The surface this nanobody covered lay at the N-terminal end of a bacterial thioesterase domain-containing protein: one face of a helix, a nearby strand, and the loop residues flanking them. Any verdict on binding here is a forecast of interface quality, with structures and outcomes alike computed and nothing checked by experiment.

Target sequence: MNDADTRLVSVLDSIPYARFLGIKAELAGDEMTAVLPFAQHIVGNPMLPAIHGGVLGAFMEMTALAQLSVAAPMKRQPRTIDVSIEYLRSGRPQTTYARASIKKLGRRIANVHVEAWQETRSAPIATLRGLFLVAPSED

Starting nanobody: QVQLVESGGGLVQPGGRLRLSCAASGFLGEFDALQWYRQSPGTERELVAAIKVKTDKTDYGDSVKGRFTISRDNAKTTVYLEMNSLKPEDTATYYCSAEGEFISYWGRGTQVTVSS

A model of the two together, with the target as the first chain:
Amino acid sequence: MNDADTRLVSVLDSIPYARFLGIKAELAGDEMTAVLPFAQHIVGNPMLPAIHGGVLGAFMEMTALAQLSVAAPMKRQPRTIDVSIEYLRSGRPQTTYARASIKKLGRRIANVHVEAWQETRSAPIATLRGLFLVAPSED
Amino acid sequence: QVQLVESGGGLVQPGGRLRLSCAASGFLGEFDALQWYRQSPGTERELVAAIKVKTDKTDYGDSVKGRFTISRDNAKTTVYLEMNSLKPEDTATYYCSAEGEFISYWGRGTQVTVSS
């Protein structure tokens, strides 16, 4: 396991809500995909079974934090400054996936976009855009 | 980082057999499970076979029980899938996976096509 993978494990292990939700990462080459397994407790209304929007939002935010930890070693864990979320379609009671794109990684601020999907990445169910406080380690 | 490379796929007639291999760039003994998944276009990925690393306990998807066998080598660098009595329904891309507590590693897959 290389240094980036070790940082990824450390971030996921360090977030109690990520552990509660059972969030994991799939690694295929250089690509990281976050995975939110389905569980009954993440459904908002059992009469209209859909994943709670707050859970989906937290999942995307944690995906961004995980991606930042993979991208560079940090002096301190990245922290959320501000997020904007668009809920595009209801999340069905099935596995949800997300990928983050780091649009800019500065010395103190990172700009990250996240897309979440269930069946196909080309039809996301939600997106997040966020600014994160970062502290990359110097070489 | 563990790299996984599947091989052994191809075109085969119904009733035929294939053996898939998954070569790892490193030791697989520290993972929880080693798995084969498959996916056809327009469908979800489905578990085909799994072997628990510590116990060698195996598990199989209902559609492949009795026909497929998962195994691994003693050096714990290769995972195999023996596929017998192949059916057109087994046509898919087959993926090897090594599952840990927080991370799973995936190969790029190998195509199996069962057709007359």

Residues are numbered sequentially along each chain, with no antibody numbering scheme. In the starting model, the binder's Phe102, Ser104 and Trp106 made backbone hydrogen bonds to the target's strand at Ala25 and Leu27. The CDR3 side chains Phe102, Ile103 and Tyr105 reached the helix, while the binder's Glu99 and Arg45 formed salt bridges with the target's Lys24 and Glu26, respectively. Each round mutated the best design so far, called the parent.

Round 1 tried Gly100→Asp/Tyr105→Ser in CDR3. Gly100 only grazed the target's Lys24, whereas Tyr105 hydrogen-bonded to the target's Asp5 and lay against both Asp5 and Leu27. The binder bearing this pair was predicted to engage the target far less tightly than the parent. No reliable pose emerged. Serine is probably too short to replace the ring, though giving up glycine's flexibility could also have hurt.

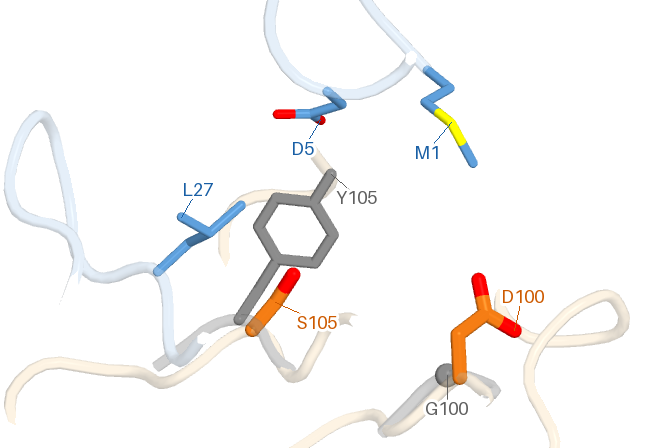
Gly100→Asp/Tyr105→Ser near the target's Met1, Asp5 and Leu27, with old side chains in gray, new ones in orange and target residues in blue. Dashes in these pictures mark polar contacts in a single prediction; the discussion ignores those that don't recur across predictions.

Round 2 made Glu101→Met/Phe102→Arg. Glu101 had little contact beyond brushing the target's Lys24, and Phe102 rested on the helix at Val9, Leu12 and Asp13. Carrying these mutations, the binder was expected to attach about as firmly as before, and the parent stayed. Met101 remained peripheral. Arg102 lost Leu12 but kept Val9 and the backbone bond, and formed a salt bridge with Asp13, so charge pairing may have offset the lost packing.

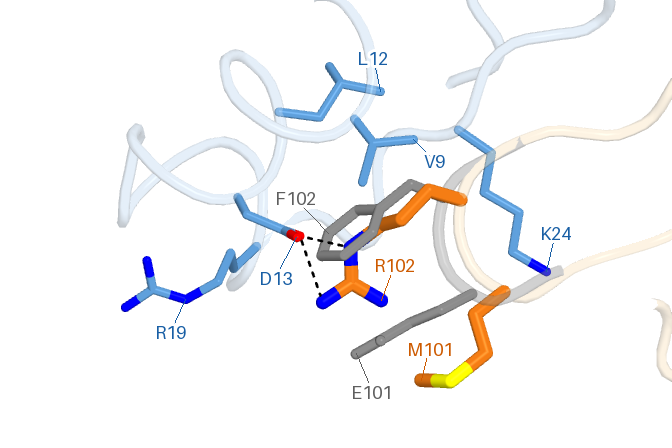
Glu101→Met/Phe102→Arg beside the target's Val9, Leu12, Asp13 and Lys24.

Round 3 combined Glu99→Asp/Ser104→Asn. Glu99 held the salt bridge to the target's Lys24, and Ser104 bonded through its backbone to Ala25 and Leu27. On the prediction, this variant might well bind less tightly than the parent. The shorter Asp99 hardly reached Lys24, although Asn104 hydrogen-bonded to it and kept the strand pairing. The binder's Arg45 also lost the target's Glu26, and Gln1 lost Gly29. New contacts from the binder's Val2 and Phe102 apparently could not repay the broken salt bridges.

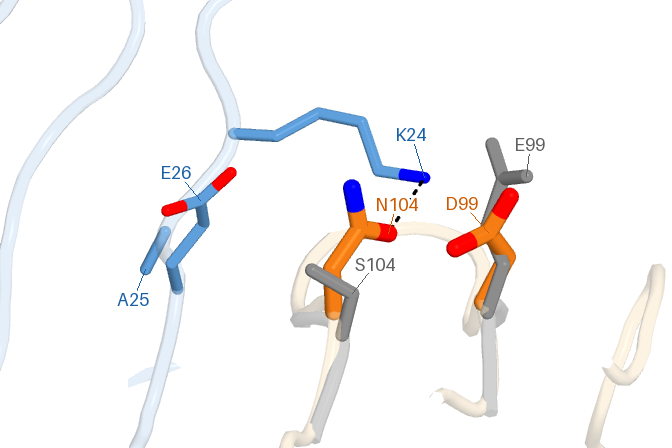
Glu99→Asp/Ser104→Asn along the target's Lys24, Ala25 and Glu26.

Round 4 tested Tyr105→Gly alone, removing the side chain that spanned the target's Asp5 and Leu27. The thing to know about this mutation was that it greatly weakened the predicted interaction. The complex could no longer be placed with confidence. With nothing else changed, this implicated position 105 directly, probably through lost contacts and a looser backbone.

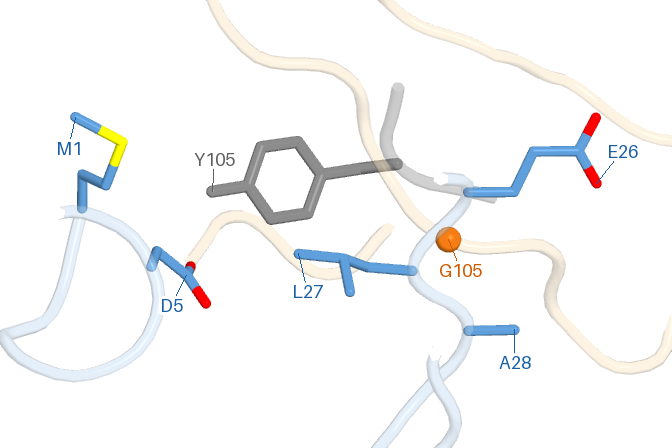
Tyr105→Gly laid onto the parent's pose, near the target's Asp5, Glu26 and Leu27.

Round 5 introduced Ile103→Met/Tyr105→Phe. Ile103 sat among the target's Asp5, Leu8, Val9 and Leu27, and Tyr105 offered its hydroxyl to Asp5. The binder bearing both was modelled as engaging the target much less tightly than the parent. Met103 reached additionally to Met1 and Ala25, and Phe105 still packed but had no hydrogen bond. The binder's Glu101 gained a salt bridge to the target's Arg19, while Phe102 left Val9 and Gln1 left Gly29. Leaving Asp5 without the hydroxyl was a plausible cost, but the flexible methionine could have shared the blame.

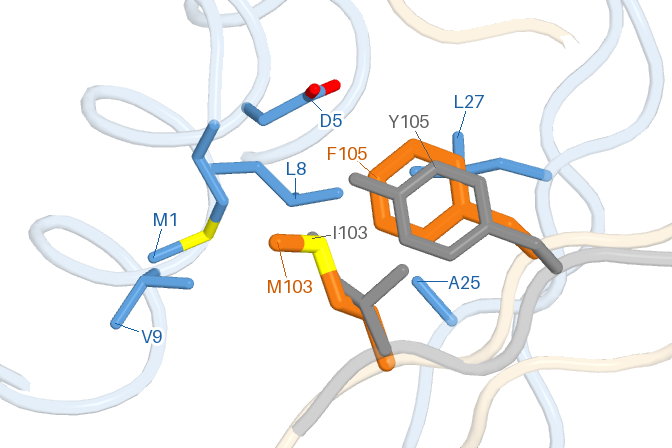
Ile103→Met/Tyr105→Phe among the target's Met1, Asp5, Leu8, Val9 and Leu27.

Round 6 made Phe102→His, changing the ring that covered the target's Val9, Leu12 and Asp13. With histidine there, the binder was predicted to attach with roughly equal firmness, so the parent was retained. His102 kept Val9, Asp13 and the backbone bond to Ala25. As in round 2, the Leu12 contact seemed dispensable.

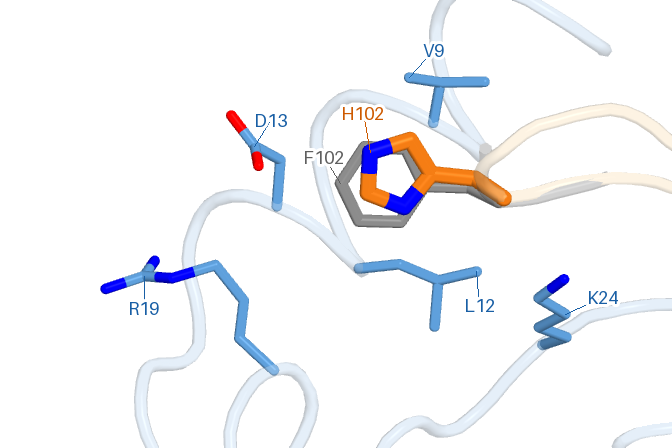
Phe102→His facing the target's Val9, Leu12 and Asp13.

Round 7 paired Ile103→Phe/Tyr105→Gly, altering the isoleucine between the target's Leu8, Val9 and Leu27 and the tyrosine on Asp5. This variant was computed to bind far less tightly than the parent. It gave no trustworthy pose. Gly105 had done the same alone, so all that could be said of Phe103 was that it offered no rescue.

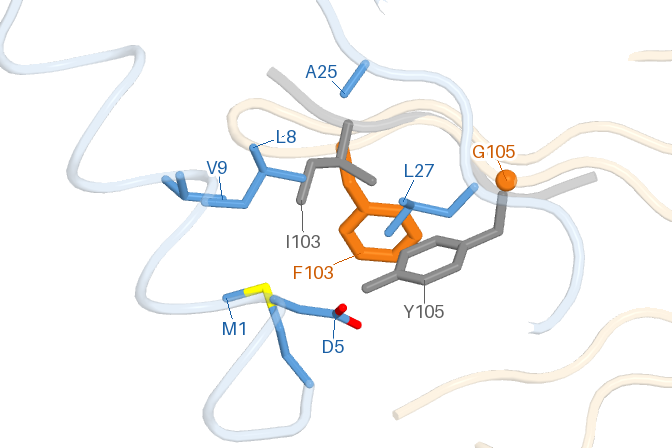
Ile103→Phe/Tyr105→Gly superimposed on the parent's pose, with the target's Asp5, Leu8, Val9 and Leu27.

Round 8 tried Phe102→Tyr/Tyr105→Arg. The old rings lay on the target's Val9, Leu12 and Asp13, and on Asp5 and Leu27, respectively. Together these mutations strengthened the predicted interaction, and the variant became the parent. Tyr102 kept the packing, added Arg19 and hydrogen-bonded to Asp13. Arg105 formed a salt bridge with Asp5, stayed on Leu27 and bonded to the backbone of Gly29, which the binder's Gln1 released. Both side chains combined a nonpolar body with a polar tip suited to an aspartate, though their separate contributions were unresolved.

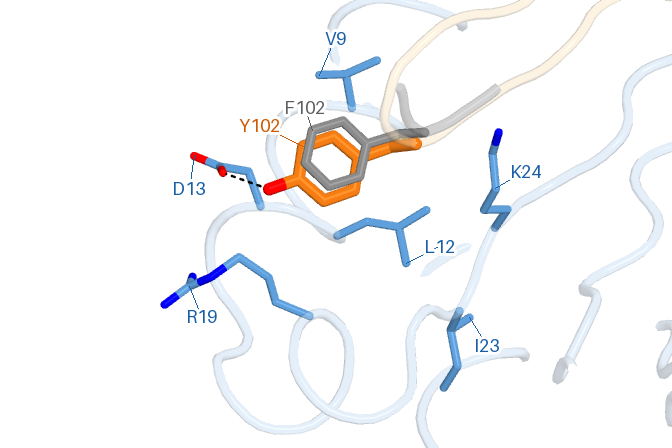
Phe102→Tyr with the target's Val9, Leu12, Asp13 and Arg19.

Round 9 made Ser104→Ile, at a residue that held the target's Ala25 and Leu27 through its backbone. The binder bearing Ile104 was predicted to engage less tightly than the new parent. The strand pairing survived and the side chain packed on Lys24 and Glu26, but the binder's Arg45 lost its salt bridge to Glu26. That had also happened with Asn104, suggesting that extra bulk here disturbed the charged pair.

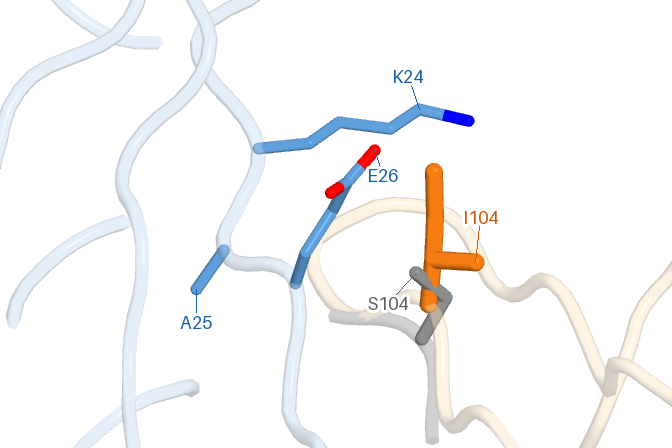
Ser104→Ile over the target's Lys24, Ala25 and Glu26.

Round 10 tested Tyr102→Ala, trimming the ring that lay across the target's Val9, Leu12, Asp13 and Arg19. Carrying alanine, the binder was expected to attach less firmly. Only the backbone bond to Ala25 remained at this position, so the side chain's hold on the helix apparently mattered in its own right.

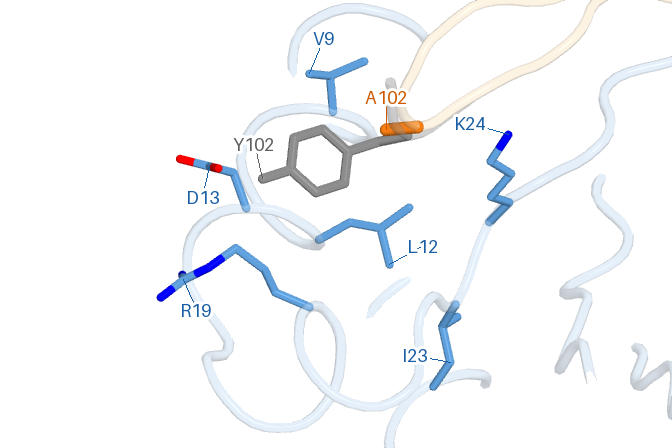
Tyr102→Ala opposite the target's Val9, Leu12, Asp13 and Arg19.

Round 11 moved to CDR1 with Glu30→Tyr. In the parent, Glu30 hydrogen-bonded to the target's Thr6 and touched Thr6 and Val9. Taken alone, this mutation might well make the binder hold more tightly, according to the prediction, and it was carried forward. Tyr30 preserved those contacts and also packed on Asp5. The binder's Gln1 and Val2 gained contacts with Asp5, and its Phe27 with Met1. A broader side chain, and one less negative charge near an acidic helix, probably helped this edge settle.

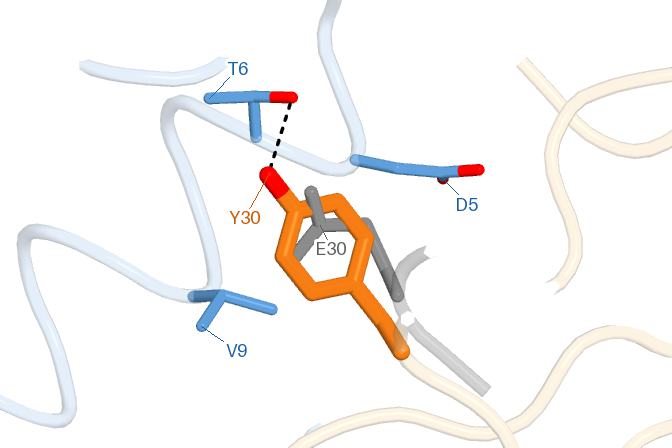
Glu30→Tyr against the target's Asp5, Thr6 and Val9.

Round 12 combined Tyr30→Ala/Tyr102→Phe. Both tyrosines packed on the target's helix, with hydrogen bonds to Thr6 and Asp13, respectively. The pair weakened the modelled interaction. Ala30 touched only Asp5, and Phe102 exchanged Val9 for Ala18 and lost its bond to Asp13. The binder's Gln1 also stopped packing on Asp3 and Asp5. Gains elsewhere, including a salt bridge from Glu101 to the target's Arg19, seemed insufficient to replace what the tyrosines had supplied.

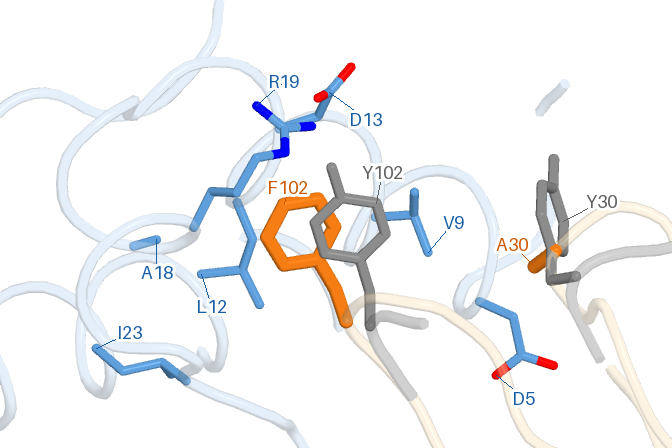
Tyr30→Ala/Tyr102→Phe with the target's Asp5, Val9, Leu12, Asp13, Ala18 and Arg19.

Round 13 made Glu101→Ile/Ile103→Val. Glu101 scarcely met the target's Lys24, while Ile103 contacted Asp5, Leu8, Val9 and Leu27. The binder bearing these was predicted to engage less tightly than the parent. Ile101 stayed marginal, and Val103 kept Leu8 and Val9 but no longer reached Asp5 or Leu27. Underfilling the space between helix and strand was the likelier cause, although neither mutation was tested alone.

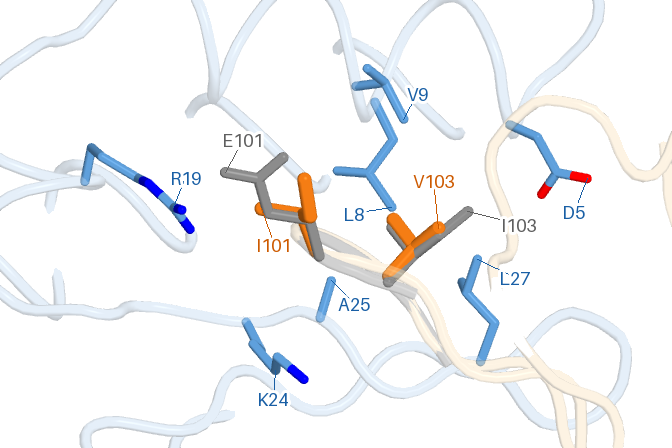
Glu101→Ile/Ile103→Val near the target's Asp5, Leu8, Val9, Lys24 and Leu27.

Round 14 tried Tyr30→Phe/Gly100→Ser. Tyr30 covered the target's Asp5, Thr6 and Val9, and Gly100 now made a backbone hydrogen bond to Lys24. With both mutations, the binder was expected to attach less firmly. Ser100 kept that bond, but Phe30 only packed on Thr6, and the contacts that the binder's Gln1, Val2 and Phe27 had gained in round 11 vanished. This pointed toward the hydroxyl positioning the ring, without clearing Ser100.

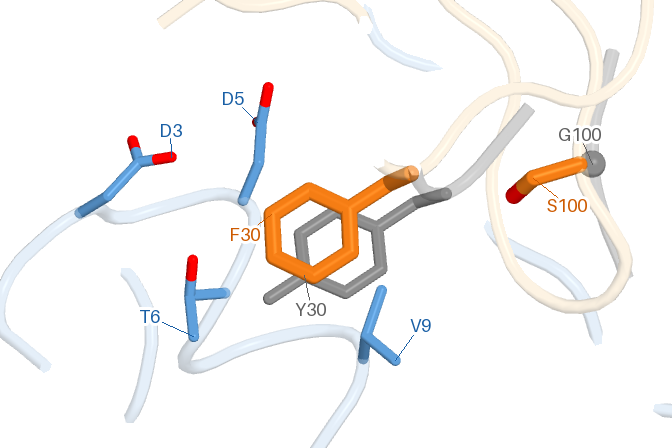
Tyr30→Phe/Gly100→Ser, shown with the target's Asp3, Asp5, Thr6 and Val9.

Round 15 tested Phe27→Trp in the binder's CDR1, where the ring touched the target's Met1. This variant was predicted to bind about as tightly as the parent and was not adopted. Trp27 likewise touched only Met1, so the larger ring seemingly found nothing more to grip.

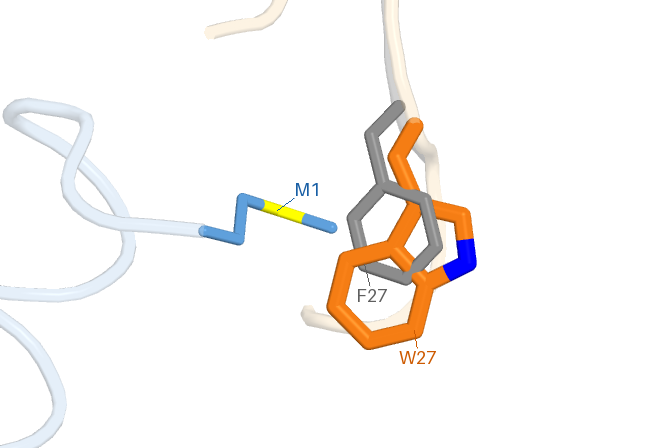
The binder's Phe27→Trp beside the target's Met1.

Round 16 paired Ser104→Phe/Arg105→Trp. Ser104 paired with the target's strand, and Arg105 linked Asp5, Leu27 and Gly29. These mutations weakened the computed interaction. Phe104 lay on Lys24 and Glu26 with its backbone bonds intact. Trp105 hydrogen-bonded to Asp5 and packed on Asp5 and Leu27, but the salt bridge and the Gly29 bond were gone. The binder's Gln1, Phe27 and Tyr30 also lost packing. Either bulk at 104 or lost charge at 105 could have been responsible.

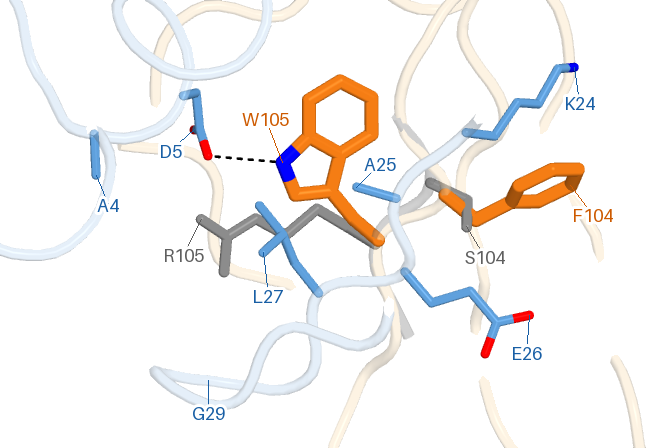
Ser104→Phe/Arg105→Trp along the target's Asp5, Lys24, Glu26, Leu27 and Gly29.

Round 17 introduced Ile103→Pro/Arg105→Met, replacing the isoleucine on the target's Leu8, Val9 and Leu27 and the arginine paired with Asp5. The binder bearing them was predicted to engage far less tightly than the parent. No dependable pose was found. Proline could have distorted the strand-pairing segment, and methionine had no comparable polar group to offer Asp5.

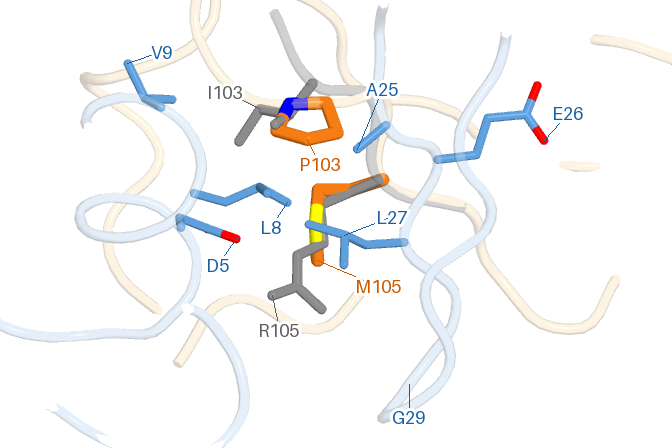
Ile103→Pro/Arg105→Met placed on the parent's pose, near the target's Asp5, Leu8, Val9 and Leu27.

Round 18 made Tyr102→Arg/Arg105→Ile. Tyr102 lay on the target's helix and bonded to Asp13, while Arg105 bonded to Asp5 and Gly29. Carrying this pair, the binder was expected to attach much less firmly. Arg102 formed a salt bridge with Asp13 but sat close to the like-charged Arg19 and left Val9 and Leu12. Ile105 kept only Leu27, and the binder's Tyr30 lost its bond to Thr6. Since Arg102 had been tolerated in round 2, losing the partner for Asp5 was probably the greater cost.

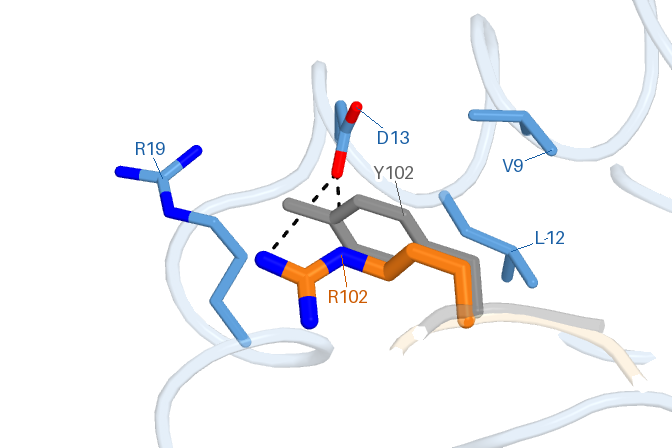
Tyr102→Arg facing the target's Val9, Leu12, Asp13 and Arg19.

The best design overall came from round 11 and carried Glu30→Tyr/Phe102→Tyr/Tyr105→Arg. Its modelled interface was confident, and it was predicted to bind far better than the starting nanobody.

Final sequence: QVQLVESGGGLVQPGGRLRLSCAASGFLGYFDALQWYRQSPGTERELVAAIKVKTDKTDYGDSVKGRFTISRDNAKTTVYLEMNSLKPEDTATYYCSAEGEYISRWGRGTQVTVSS

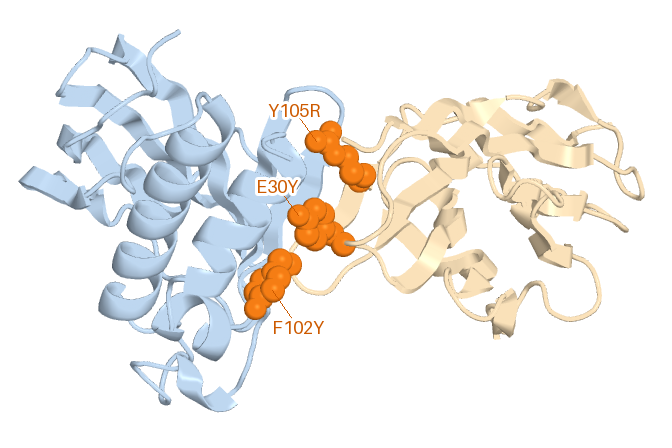
The whole final complex, with the target in pale blue, the binder in pale orange and the side chains that differ from the start as orange spheres.

For this target, the predictions favored a CDR3 that paired its backbone with Ala25 and Leu27 of the strand while its side chains gripped the helix. Binder position 105 did best with a long side chain that could cover the target's Leu27 and donate a hydrogen bond to Asp5, with arginine in the best design. Every variant with a small or purely nonpolar residue there fared far worse, though most carried a second mutation.

Tyrosine was favored at binder positions 30 and 102, packing on the helix and bonding to the target's Thr6 and Asp13. Position 102 tolerated other sizeable side chains, but alanine carried a cost. Isoleucine at 103 suited the hydrophobic patch of Leu8, Val9 and Leu27, although its alternatives were only tried in pairs. The predictions also favored a small serine at 104, with Glu99 and Arg45 left to pair with the target's Lys24 and Glu26, while changes at binder positions 27 and 101 brought no evident gain. The things to avoid were bulk at 104, proline in the pairing segment, and giving up polar partners for extra nonpolar contact, above all at the target's Asp5.